User: I have a target and a starting minibinder of 82 residues. The target is dethiobiotin synthase from bacteria, possibly one domain of it: MSKKVLILGTNTEVGKTYFSAEYCKYLISKREKVVYLKIVQTGYPKDDDAKFIANYAKIDEKYCFSIVRAEPPVAPASVFEKFPLIKVKDTVKKYEDVDVMILETAGGICSPLDKSLLNYHLINELNVDEVILVVPDKLGCISDALVADYLLKNEGVEYKIAFNEYFKQSELQKNFEMINHFTGGKIKIIFDQDKLLFE
The starting binder is: SEQARQAAELLAELQAIEQEVIENGSPDNAAEIDARLRDIRRRANELGDRADSLDLKWIFGTISAGAFLIRRDFRRWLEANA

A model of the two together, with the target as the first chain:
């Protein structure tokens, strides 16, 4: 039975794919069997996050792919009247023999997949064991992180913040310190374009 | 108060380790220093969860953040000077 880890972001373009690539690489270095599953890839095949990760972390493509795909480079809710959640559930079941399953979302924690399904609903729909929330070190991230913290605490799932320093613009903002304080120490990982630093 | 004493003690421990990193940090003691900073953060988080005032909660949060950020800075220094 695999440990299912859902990668959420406070918003779009916060570094989820870079985090996922480094996390897969880290887990493989610890001799874990890993599958990476992009829940939905829009802009496919021009945009292919799973292909990037497979090359980066040296993962066989049969264990590193996108489940749902759409060619238009738009938000999933703009393409799907009803998101094919059954396909996602079937794929998750098919790969349950790995040690760790990395499930990456497109967009932010509340980005819709269709008219009724938001990314964070996948926590319960897929029986996720852990959430990693990627938070970028940039203006506005404190409010975004604290709203996400409130939501995740109510879901009853274990969660960690991975704090992405790639976007850091100023030492004056103190975003790490503020998020760490108000979440009660939920920042468990720091990264930028380098190796992950765990708590 | 007891919590204020605990905050002062933990801050002093953090400052001492930060000074040790500046003066004597190297690959030889990196694992030990890392473990000590992780312990300080764990203790700061636990004390912050039980803090009786917002001022104390803030102080423990500052220590918690500082412990993690010193580890980040030390690793970056080690990588740049390897």
């Amino acid at each position: 039975m695999s440990k299912k880890v859902l990668i959420l972001g406070t918003n779009t373009e916060v570094g989820k794919t870079y985090f996922s690539a480094e996390y897969c690489k880290y887990l493989i270095s610890k001799r874990e069997k890993v599958v990476y599953l992009k829940i939905v890839q829009t802009g496919y095949p021009k945009d292919d996050d799973a292909k990037f990760i497979a090359n980066y972390a040296k993962i066989d493509e049969k264990y590193c792919f996108s489940i749902v795909r759409a060619e238009p480079p738009v938000a999933p809710a703009s393409v799907f009247e009803k998101f094919p959640l059954i396909k996602v559930k079937d794929t998750v079941k098919k790969y349950e023999d790995v040690d760790v399953m990395i499930l990456e979302t497109a967009g932010g924690i509340c980005s819709p997949l269709d008219k009724s399904l938001l990314n964070y609903h996948l926590i319960n729909e897929l029986n996720v064991d852990e959430v990693i929330l990627v938070v970028p070190d940039k203006l506005g991230c404190i409010s975004d992180a604290l709203v996400a913290d409130y939501l995740l605490k109510n879901e009853g799932v274990e969660y960690k913040i991975a704090f992405n320093e790639y976007f850091k613009q100023s030492e004056l903002q103190k975003n790490f310190e503020m998020i760490n304080h108000f979440t009660g120490g939920k920042i468990k990982i720091i990264f930028d374009q380098d190796k992950l630093l765990f708590e | 108060s007891e919590q204020a004493r605990q905050a002062a003690e933990l801050l002093a421990e953090l400052q001492a380790i930060e000074q040790e990193v500046i003066e004597n940090g190297s690959p030889d003691n990196a694992a030990e220093i890392d473990a000590r900073l992780r312990d300080i953060r764990r203790r700061a988080n636990e004390l912050g969860d039980r803090a009786d005032s917002l001022d104390l909660k803030w102080i423990f949060g500052t220590i918690s953040a500082g412990a993690f950020l010193i580890r980040r800075d030390f690793r970056r220094w080690l990588e740049a000077n390897a």
What does the site look like?

Advisor: It mixes greasy and charged surface. On the target, helix residues Phe176, Glu177, Met178, Asn180 and His181 sit beside strand residues Ile189, Ile190 and Lys195 to Phe198, with loop residues such as Glu165, Lys168, Gly184, Ile187, Lys188 and Glu199 around them. The binder meets it with helices 2 and 3. On helix 3, Phe68 covers much of the greasy patch, while several arginines reach the polar edges. Everything here, structures and outcomes alike, is computed by a prediction model; no experiment has checked it.

User: The starting design is the first baseline, then. With respect to the target, does the Arg41→Lys, Ser64→Thr variant of the binder bind more tightly than the baseline?

Advisor: No; binding is predicted to be much weaker. In the baseline, Arg41 on helix 2 hydrogen-bonds to the target's Asn180 and to the backbone of Ile187, and forms a salt bridge with Glu199. Ser64 on helix 3 also hydrogen-bonds to Asn180. With both mutations, the model finds no reliable docked arrangement. Lys keeps the charge but has fewer hydrogen-bonding groups than Arg, which may matter here, though the two changes can't be separated.

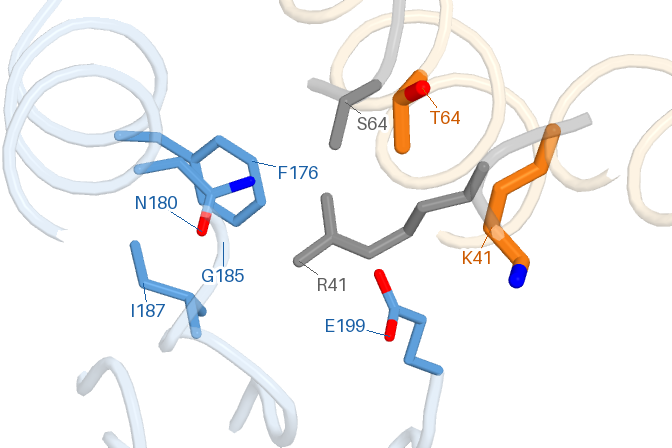
Close-up of Arg41→Lys and Ser64→Thr, with the old side chains gray, the new ones orange and the target's Phe176, Asn180, Gly185, Ile187 and Glu199 blue. Dashes in these pictures mark polar contacts in a single prediction; some don't hold up in repeat predictions, and the text doesn't count them.

User: The baseline stays, so next is a single mutation on helix 3. Does Gly61→Met strengthen the binding of the binder to the target?

Advisor: No, binding is predicted to get much weaker. Gly61 makes only slight contact with the target's Asn180, and the Met61 variant has no trustworthy pose to read. Met adds a long side chain where Gly has none, and that bulk may not be accommodated in this particular sequence.

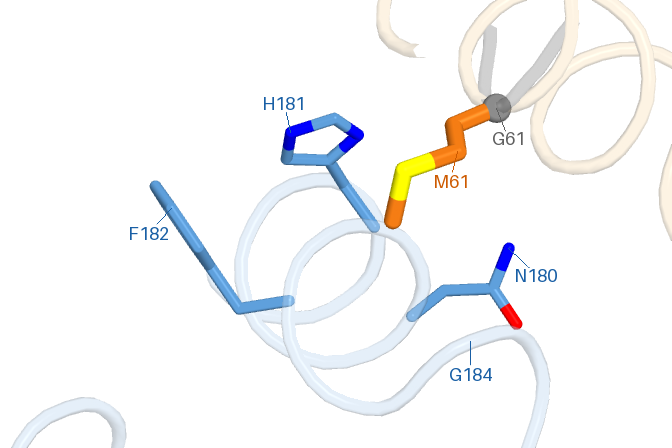
Close-up of Gly61→Met, laid onto the earlier design's pose, with target residues Asn180, His181, Phe182 and Gly184.

User: Still on the starting design, I am working through a panel and would really appreciate your view: do Ser64→Ala and Arg76→Glu together make the binder stick better to the target?

Advisor: No, the pair is predicted to make binding worse. Ala64 loses the hydrogen bond to the target's Asn180 and keeps only a faint contact. At the far end of helix 3, Arg76 had salt bridges to the target's Glu165 and Asp192; Glu76 instead puts a negative charge near Glu165. Repulsion there is a likely contributor, but the pair doesn't show how much each mutation costs.

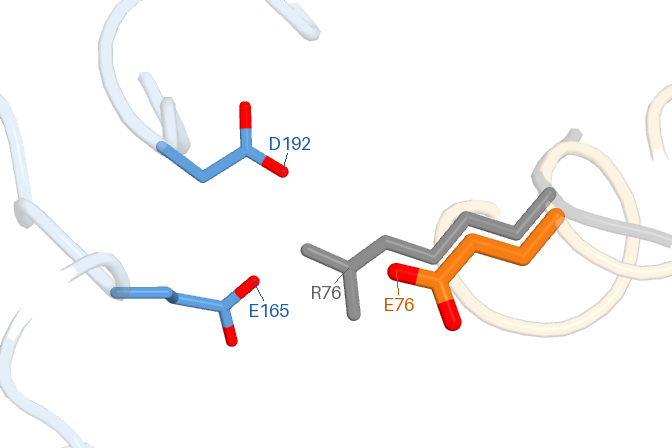
Close-up of Arg76→Glu, with target residues Glu165 and Asp192.

User: The baseline is unchanged again. Tell me whether the Asp49→Asn, Arg76→Phe variant gains or loses affinity for the target.

Advisor: Neither; predicted affinity is about the same, so the baseline is kept. Asp49, on helix 2, has no steady contact with the target, and Asn49 only grazes Gly184. Phe76 gives up the salt bridges to Glu165 and Asp192 but rests against the target's Lys195. Binder Arg75 also loses its hydrogen bond to the backbone of Leu196. The losses and gains may roughly cancel.

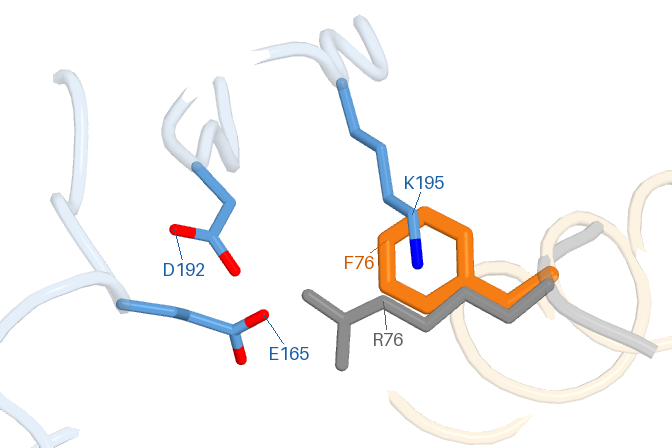
Close-up of Arg76→Phe, with target residues Glu165, Asp192 and Lys195.

User: How's binding affected by Leu69→Ile combined with Arg76→Phe, again on the starting design?

Advisor: Negatively, according to the prediction. Leu69 lies on helix 3 against the target's Phe176 and Glu177, and Ile69 touches the same two residues. Phe76 again trades its salt bridges for contact with Lys195, and Arg75 again loses the Leu196 hydrogen bond. Since the contacts at 69 look alike before and after, they don't explain the drop.

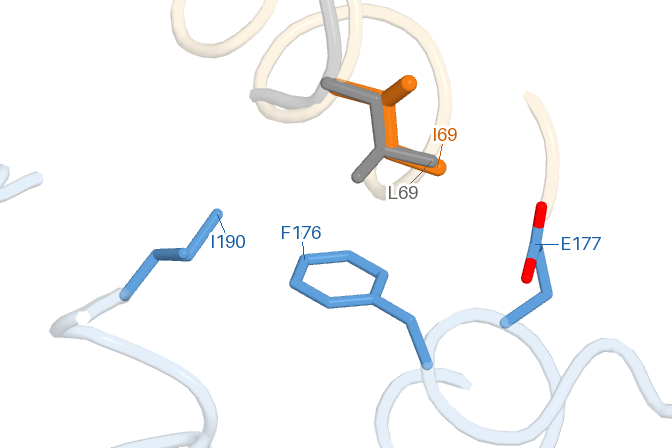
Close-up of Leu69→Ile, with target residues Phe176, Glu177 and Ile190.

User: Now two arginines on helix 3. With respect to the target, does the Arg72→Ile, Arg75→Leu variant bind more tightly than the baseline?

Advisor: No; the model expects much weaker binding. Arg72 forms a salt bridge with the target's Glu165 and lies along Ile190 and Leu197, with Lys168 nearby. Arg75 hydrogen-bonds to the backbone of Lys195 and Leu196. No dependable pose emerges for the variant. Ile and Leu are greasy but can't replace a salt bridge or side-chain hydrogen bonds, which probably counts against the pair.

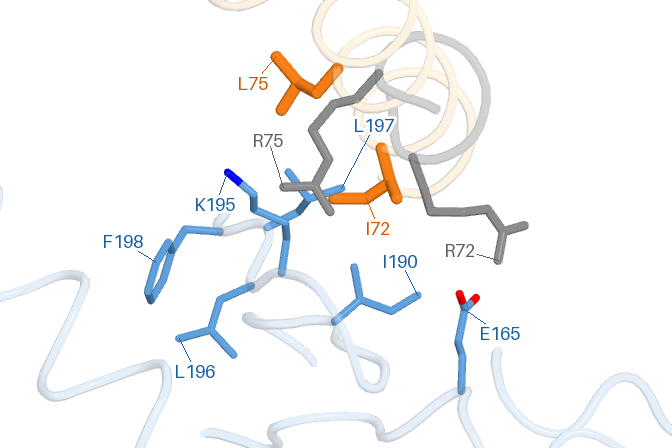
Close-up of Arg72→Ile and Arg75→Leu, with target residues Glu165, Ile190, Lys195, Leu196, Leu197 and Phe198.

User: The starting design is still the baseline. Does Arg41→Tyr with Arg75→Leu strengthen the binding of the binder to the target?

Advisor: No, binding is predicted to weaken greatly. This removes Arg41's salt bridge to Glu199 and its hydrogen bonds, along with Arg75's hydrogen bonds to the target backbone. The model again can't place the variant with any certainty. Tyr has no positive charge to offer Glu199, a plausible part of the cost, but the effects of 41 and 75 remain tangled.

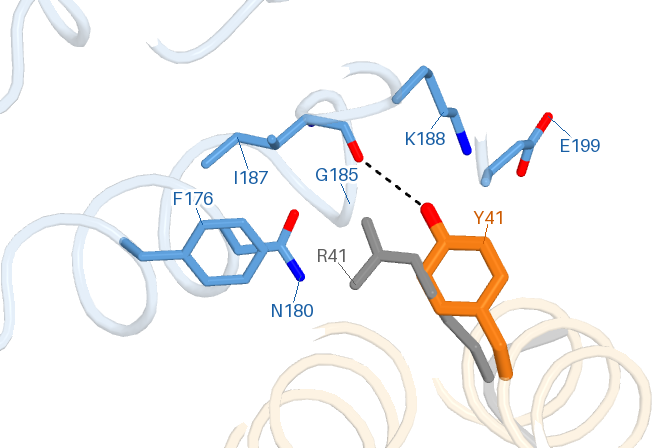
Close-up of Arg41→Tyr, with target residues Phe176, Asn180, Gly185, Ile187, Lys188 and Glu199.

User: Next on my panel, and I'd value your view: do Ser64→Asn and Arg72→Tyr make the binder stick better?

Advisor: No, together they are predicted to make binding much worse. Ser64's hydrogen bond to the target's Asn180 and Arg72's salt bridge to Glu165 are both put at risk, and the resulting pose is too uncertain to show what replaces them. Tyr72 is large enough to cover greasy surface, but it lacks the positive charge that suits Glu165, which may be a reason.

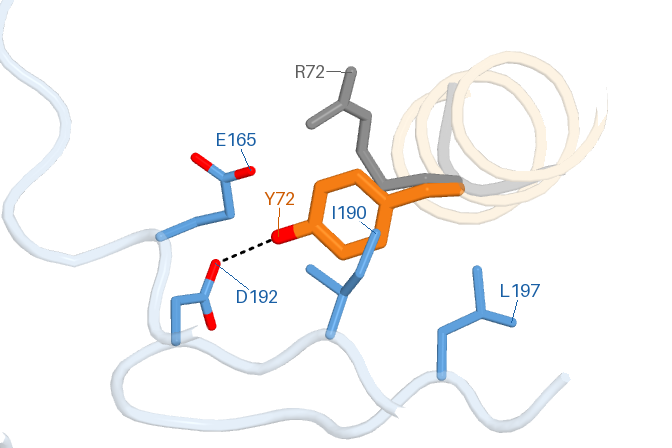
Close-up of Arg72→Tyr, with target residues Glu165, Ile190, Asp192 and Leu197.

User: Tell me whether the Ala65→Gly, Arg72→Lys variant gains or loses affinity, against that same baseline.

Advisor: It loses affinity, by a large margin in the prediction. Ala65 sits on helix 3 against the target's Phe176 and Glu177; Gly65 has no side chain to fill that spot and can also loosen a helix. Lys72 keeps the positive charge, yet the model still has no pose it trusts. Which mutation does the damage is unclear.

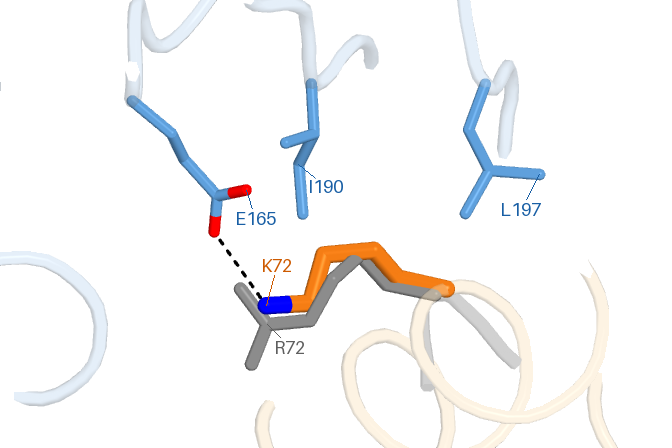
Close-up of Arg72→Lys, with target residues Glu165, Ile190 and Leu197.

User: How's binding affected by Gly61→Met and Arg76→Phe together?

Advisor: Positively: the pair is predicted to bind better and becomes the new baseline. Met61 now touches the target's Asn180, His181 and Gly184, and its own backbone hydrogen-bonds to Asn180. Phe76 swaps the salt bridges for contact with Lys195, and Arg75 loses its hydrogen bond to Leu196. Met61 did badly without Phe76, so the gain seems to depend on the combination, though the contacts don't show why.

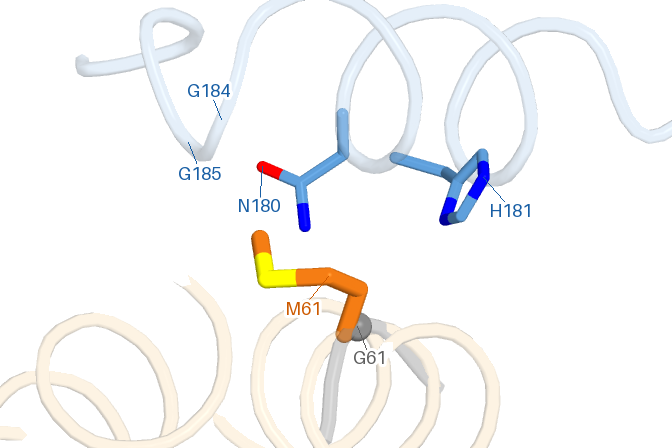
Close-up of Gly61→Met, with target residues Asn180, His181, Gly184 and Gly185.

User: So the baseline now carries Met61 and Phe76. With respect to the target, does its Arg72→Met variant bind more tightly?

Advisor: No; binding is predicted to be weaker. Met72 still lies against the target's Glu165 and Ile190, but the salt bridge to Glu165 is gone. As this is a single mutation, the drop belongs to position 72, and the lost charge pairing is the likeliest reason.

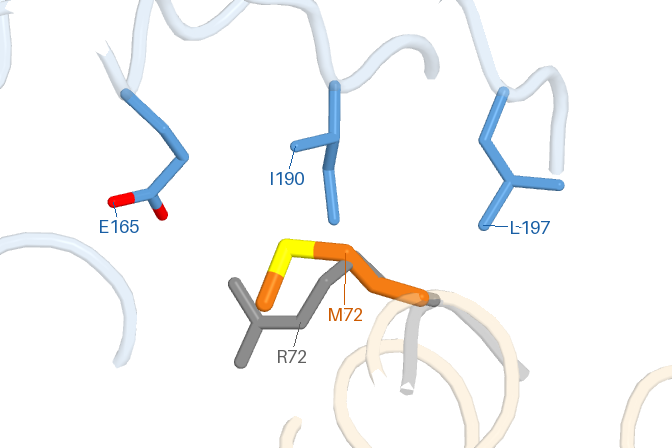
Close-up of Arg72→Met, with target residues Glu165, Ile190 and Leu197.

User: The Met61, Phe76 baseline holds. Does Arg71→Tyr strengthen the binding of the binder to the target?

Advisor: No, binding is predicted to get much weaker. Arg71 on helix 3 touches the target's Leu197 and Glu199 and hydrogen-bonds to the backbone of Phe198. With Tyr71 the docked pose becomes unreliable. Tyr brings an aromatic ring but no positive charge beside Glu199, which may be what is missed.

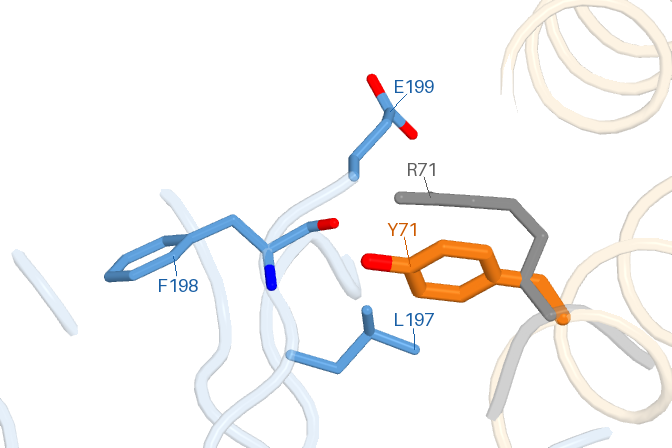
Close-up of Arg71→Tyr, laid onto the earlier design's pose, with target residues Leu197, Phe198 and Glu199.

User: Another from the panel, on the same baseline: would Met61→Tyr and Leu69→Tyr make the binder stick better to the target?

Advisor: No, they are predicted to make binding worse. Tyr61 keeps the backbone hydrogen bond to Asn180, and its side chain gains one to the backbone of Gly184 as well as contact with Gly185. Tyr69 still meets Phe176. Arg41 gains contact with Glu199, while Ala65 loses Glu177. That tally doesn't account for the result, and the two mutations can't be judged separately.

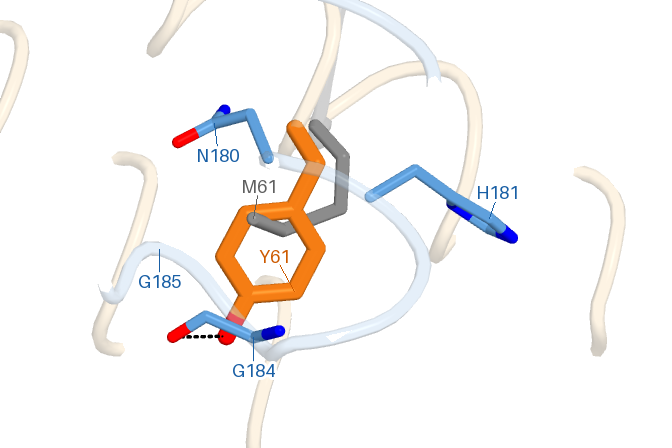
Close-up of Met61→Tyr, with target residues Asn180, His181, Gly184 and Gly185.

User: Tell me whether the Asp49→Asn variant of this baseline gains or loses affinity for the target.

Advisor: It gains affinity in the prediction, and Asn49 joins Met61 and Phe76 in the new baseline. Asp49 had no steady partner on the target; Asn49 touches Gly184, and its side chain hydrogen-bonds to that residue's backbone. Asn is neutral and can both give and accept hydrogen bonds, which probably suits exposed backbone better than a negative charge does.

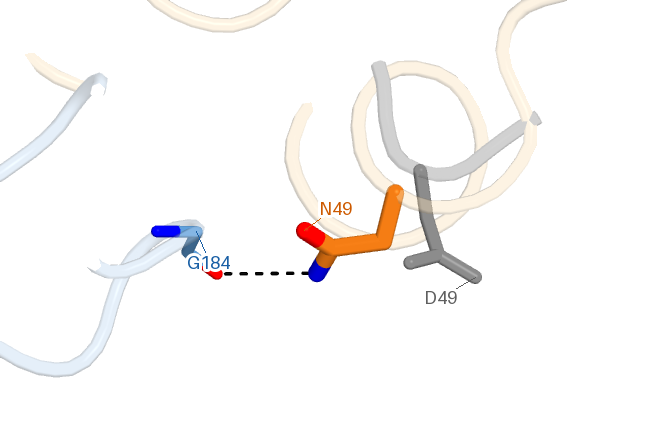
Close-up of Asp49→Asn, with target residue Gly184.

User: How's binding affected by Lys57→Gln and Glu79→Lys on that new baseline?

Advisor: Negatively, and the predicted loss is large. Lys57, early on helix 3, rests against the target's His181, while Glu79, near its end, has slight contact with Lys195. The variant has no pose firm enough to interpret. Lys79 would bring a positive charge towards Lys195, so repulsion is possible, but the share due to Gln57 is unknown.

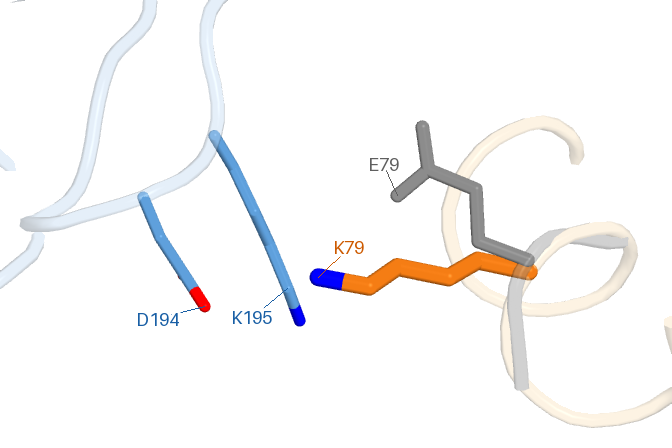
Close-up of Glu79→Lys, laid onto the earlier design's pose, with target residues Asp194 and Lys195.

User: The baseline keeps Asn49, Met61 and Phe76. With respect to the target, does the Arg71→Ser variant bind more tightly?

Advisor: No; much weaker binding is predicted. Arg71's contacts with Leu197 and Glu199, and its hydrogen bond to the backbone of Phe198, give way to a pose the model can't pin down. Ser is small and uncharged. Tyr71 was large and also failed in the prediction, so the shared loss of positive charge is a reasonable suspect.

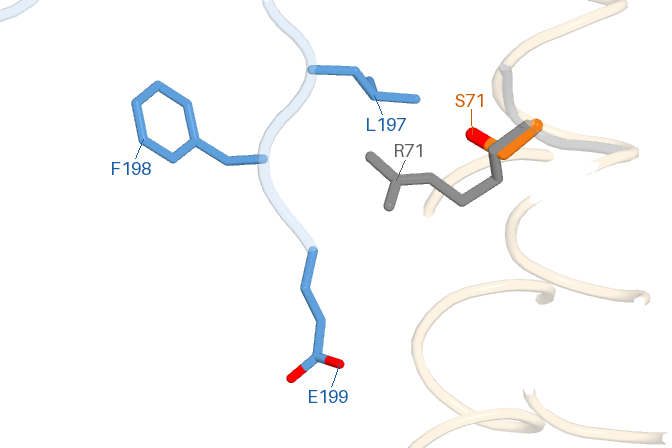
Close-up of Arg71→Ser, laid onto the earlier design's pose, with target residues Leu197, Phe198 and Glu199.

User: Do Ile59→Thr and Phe76→Tyr, made together on this baseline, strengthen binding to the target?

Advisor: Yes, the pair is predicted to strengthen binding, and it is carried forward. Position 59 has no steady target contact before or after. Tyr76 keeps Phe76's contact with Lys195 and adds a hydrogen bond to Glu165, a sensible use of its hydroxyl. Arg41 also gains contact with Glu199, though it comes near the like-charged Lys188. Tyr76 offers the more visible explanation, but the test doesn't isolate it.

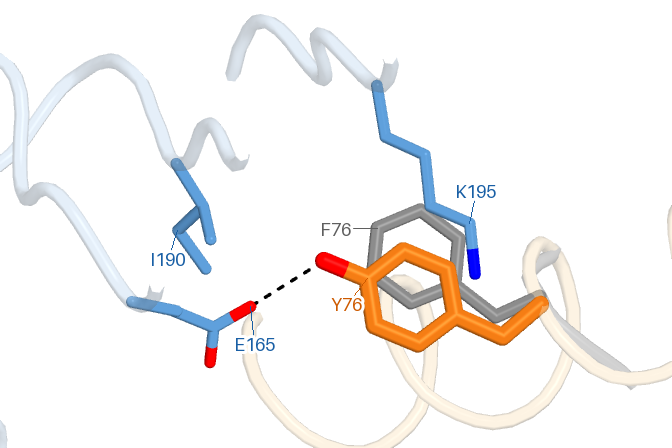
Close-up of Phe76→Tyr, with target residues Glu165, Ile190 and Lys195.

User: With Thr59 and Tyr76 now in the baseline, do Ala65→Val and Arg72→Lys make the binder stick better?

Advisor: No, they are predicted to make binding much worse. Val65 touches the same target residues as Ala65: Phe176, Glu177 and Asn180. Lys72 keeps the salt bridge to Glu165 and the contacts with Ile190 and Leu197. However, Met61 loses both its backbone hydrogen bond and its contact with Asn180. Val's extra bulk may disturb that neighbourhood, but the contacts only partly explain so large a drop.

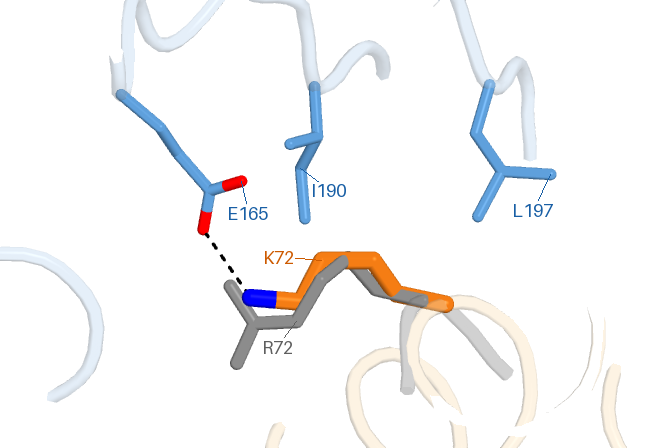
Close-up of Arg72→Lys, with target residues Glu165, Ile190 and Leu197.

User: Which design ends up best, and what does this target want from a binder?

Advisor: The best is the last baseline, with Asp49→Asn, Ile59→Thr, Gly61→Met and Arg76→Tyr. It is predicted to bind far better than the starting design. Its sequence is: SEQARQAAELLAELQAIEQEVIENGSPDNAAEIDARLRDIRRRANELGNRADSLDLKWTFMTISAGAFLIRRDFRYWLEANA

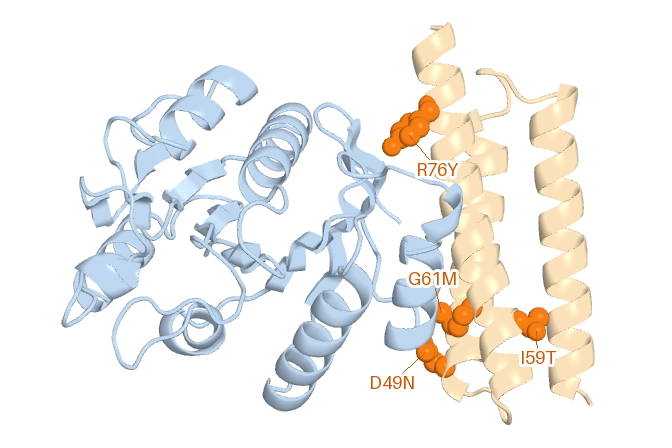
The whole final complex, with the target pale blue, the binder pale orange and the side chains that differ from the start shown as orange spheres.

As for the lessons, the predictions favor arginine at 71 and 72. At 71, Tyr and Ser each fail alone. At 72, Met alone costs affinity, while Ile, Tyr and Lys fail only in pairs, so the case against Lys is less certain. Arg41, facing Asn180, Ile187 and Glu199, also looks worth keeping, as does Arg75, but their replacements were only tried alongside other mutations.

Near Gly184, a small neutral polar side chain, Asn49, is favored over Asp. Met61 is favored alongside an aromatic at 76, but not in the original setting with Arg76. At 76, between Glu165 and Lys195, Tyr looks best, and an acidic residue is best avoided.

Phe68, never varied, covers the greasy centre around Phe176, Ile190 and Leu197. Beside it, Leu69, Ala65 and Ser64 are sensible to leave alone: every pair that changed one of them did worse, though none isolates the cause. The same caution covers Lys57 and Glu79. Overall, the predictions favor a greasy centre ringed by well-placed arginines, with neutral polar groups where the target's backbone is exposed, and they warn against giving up positive charge beside Glu165 and Glu199.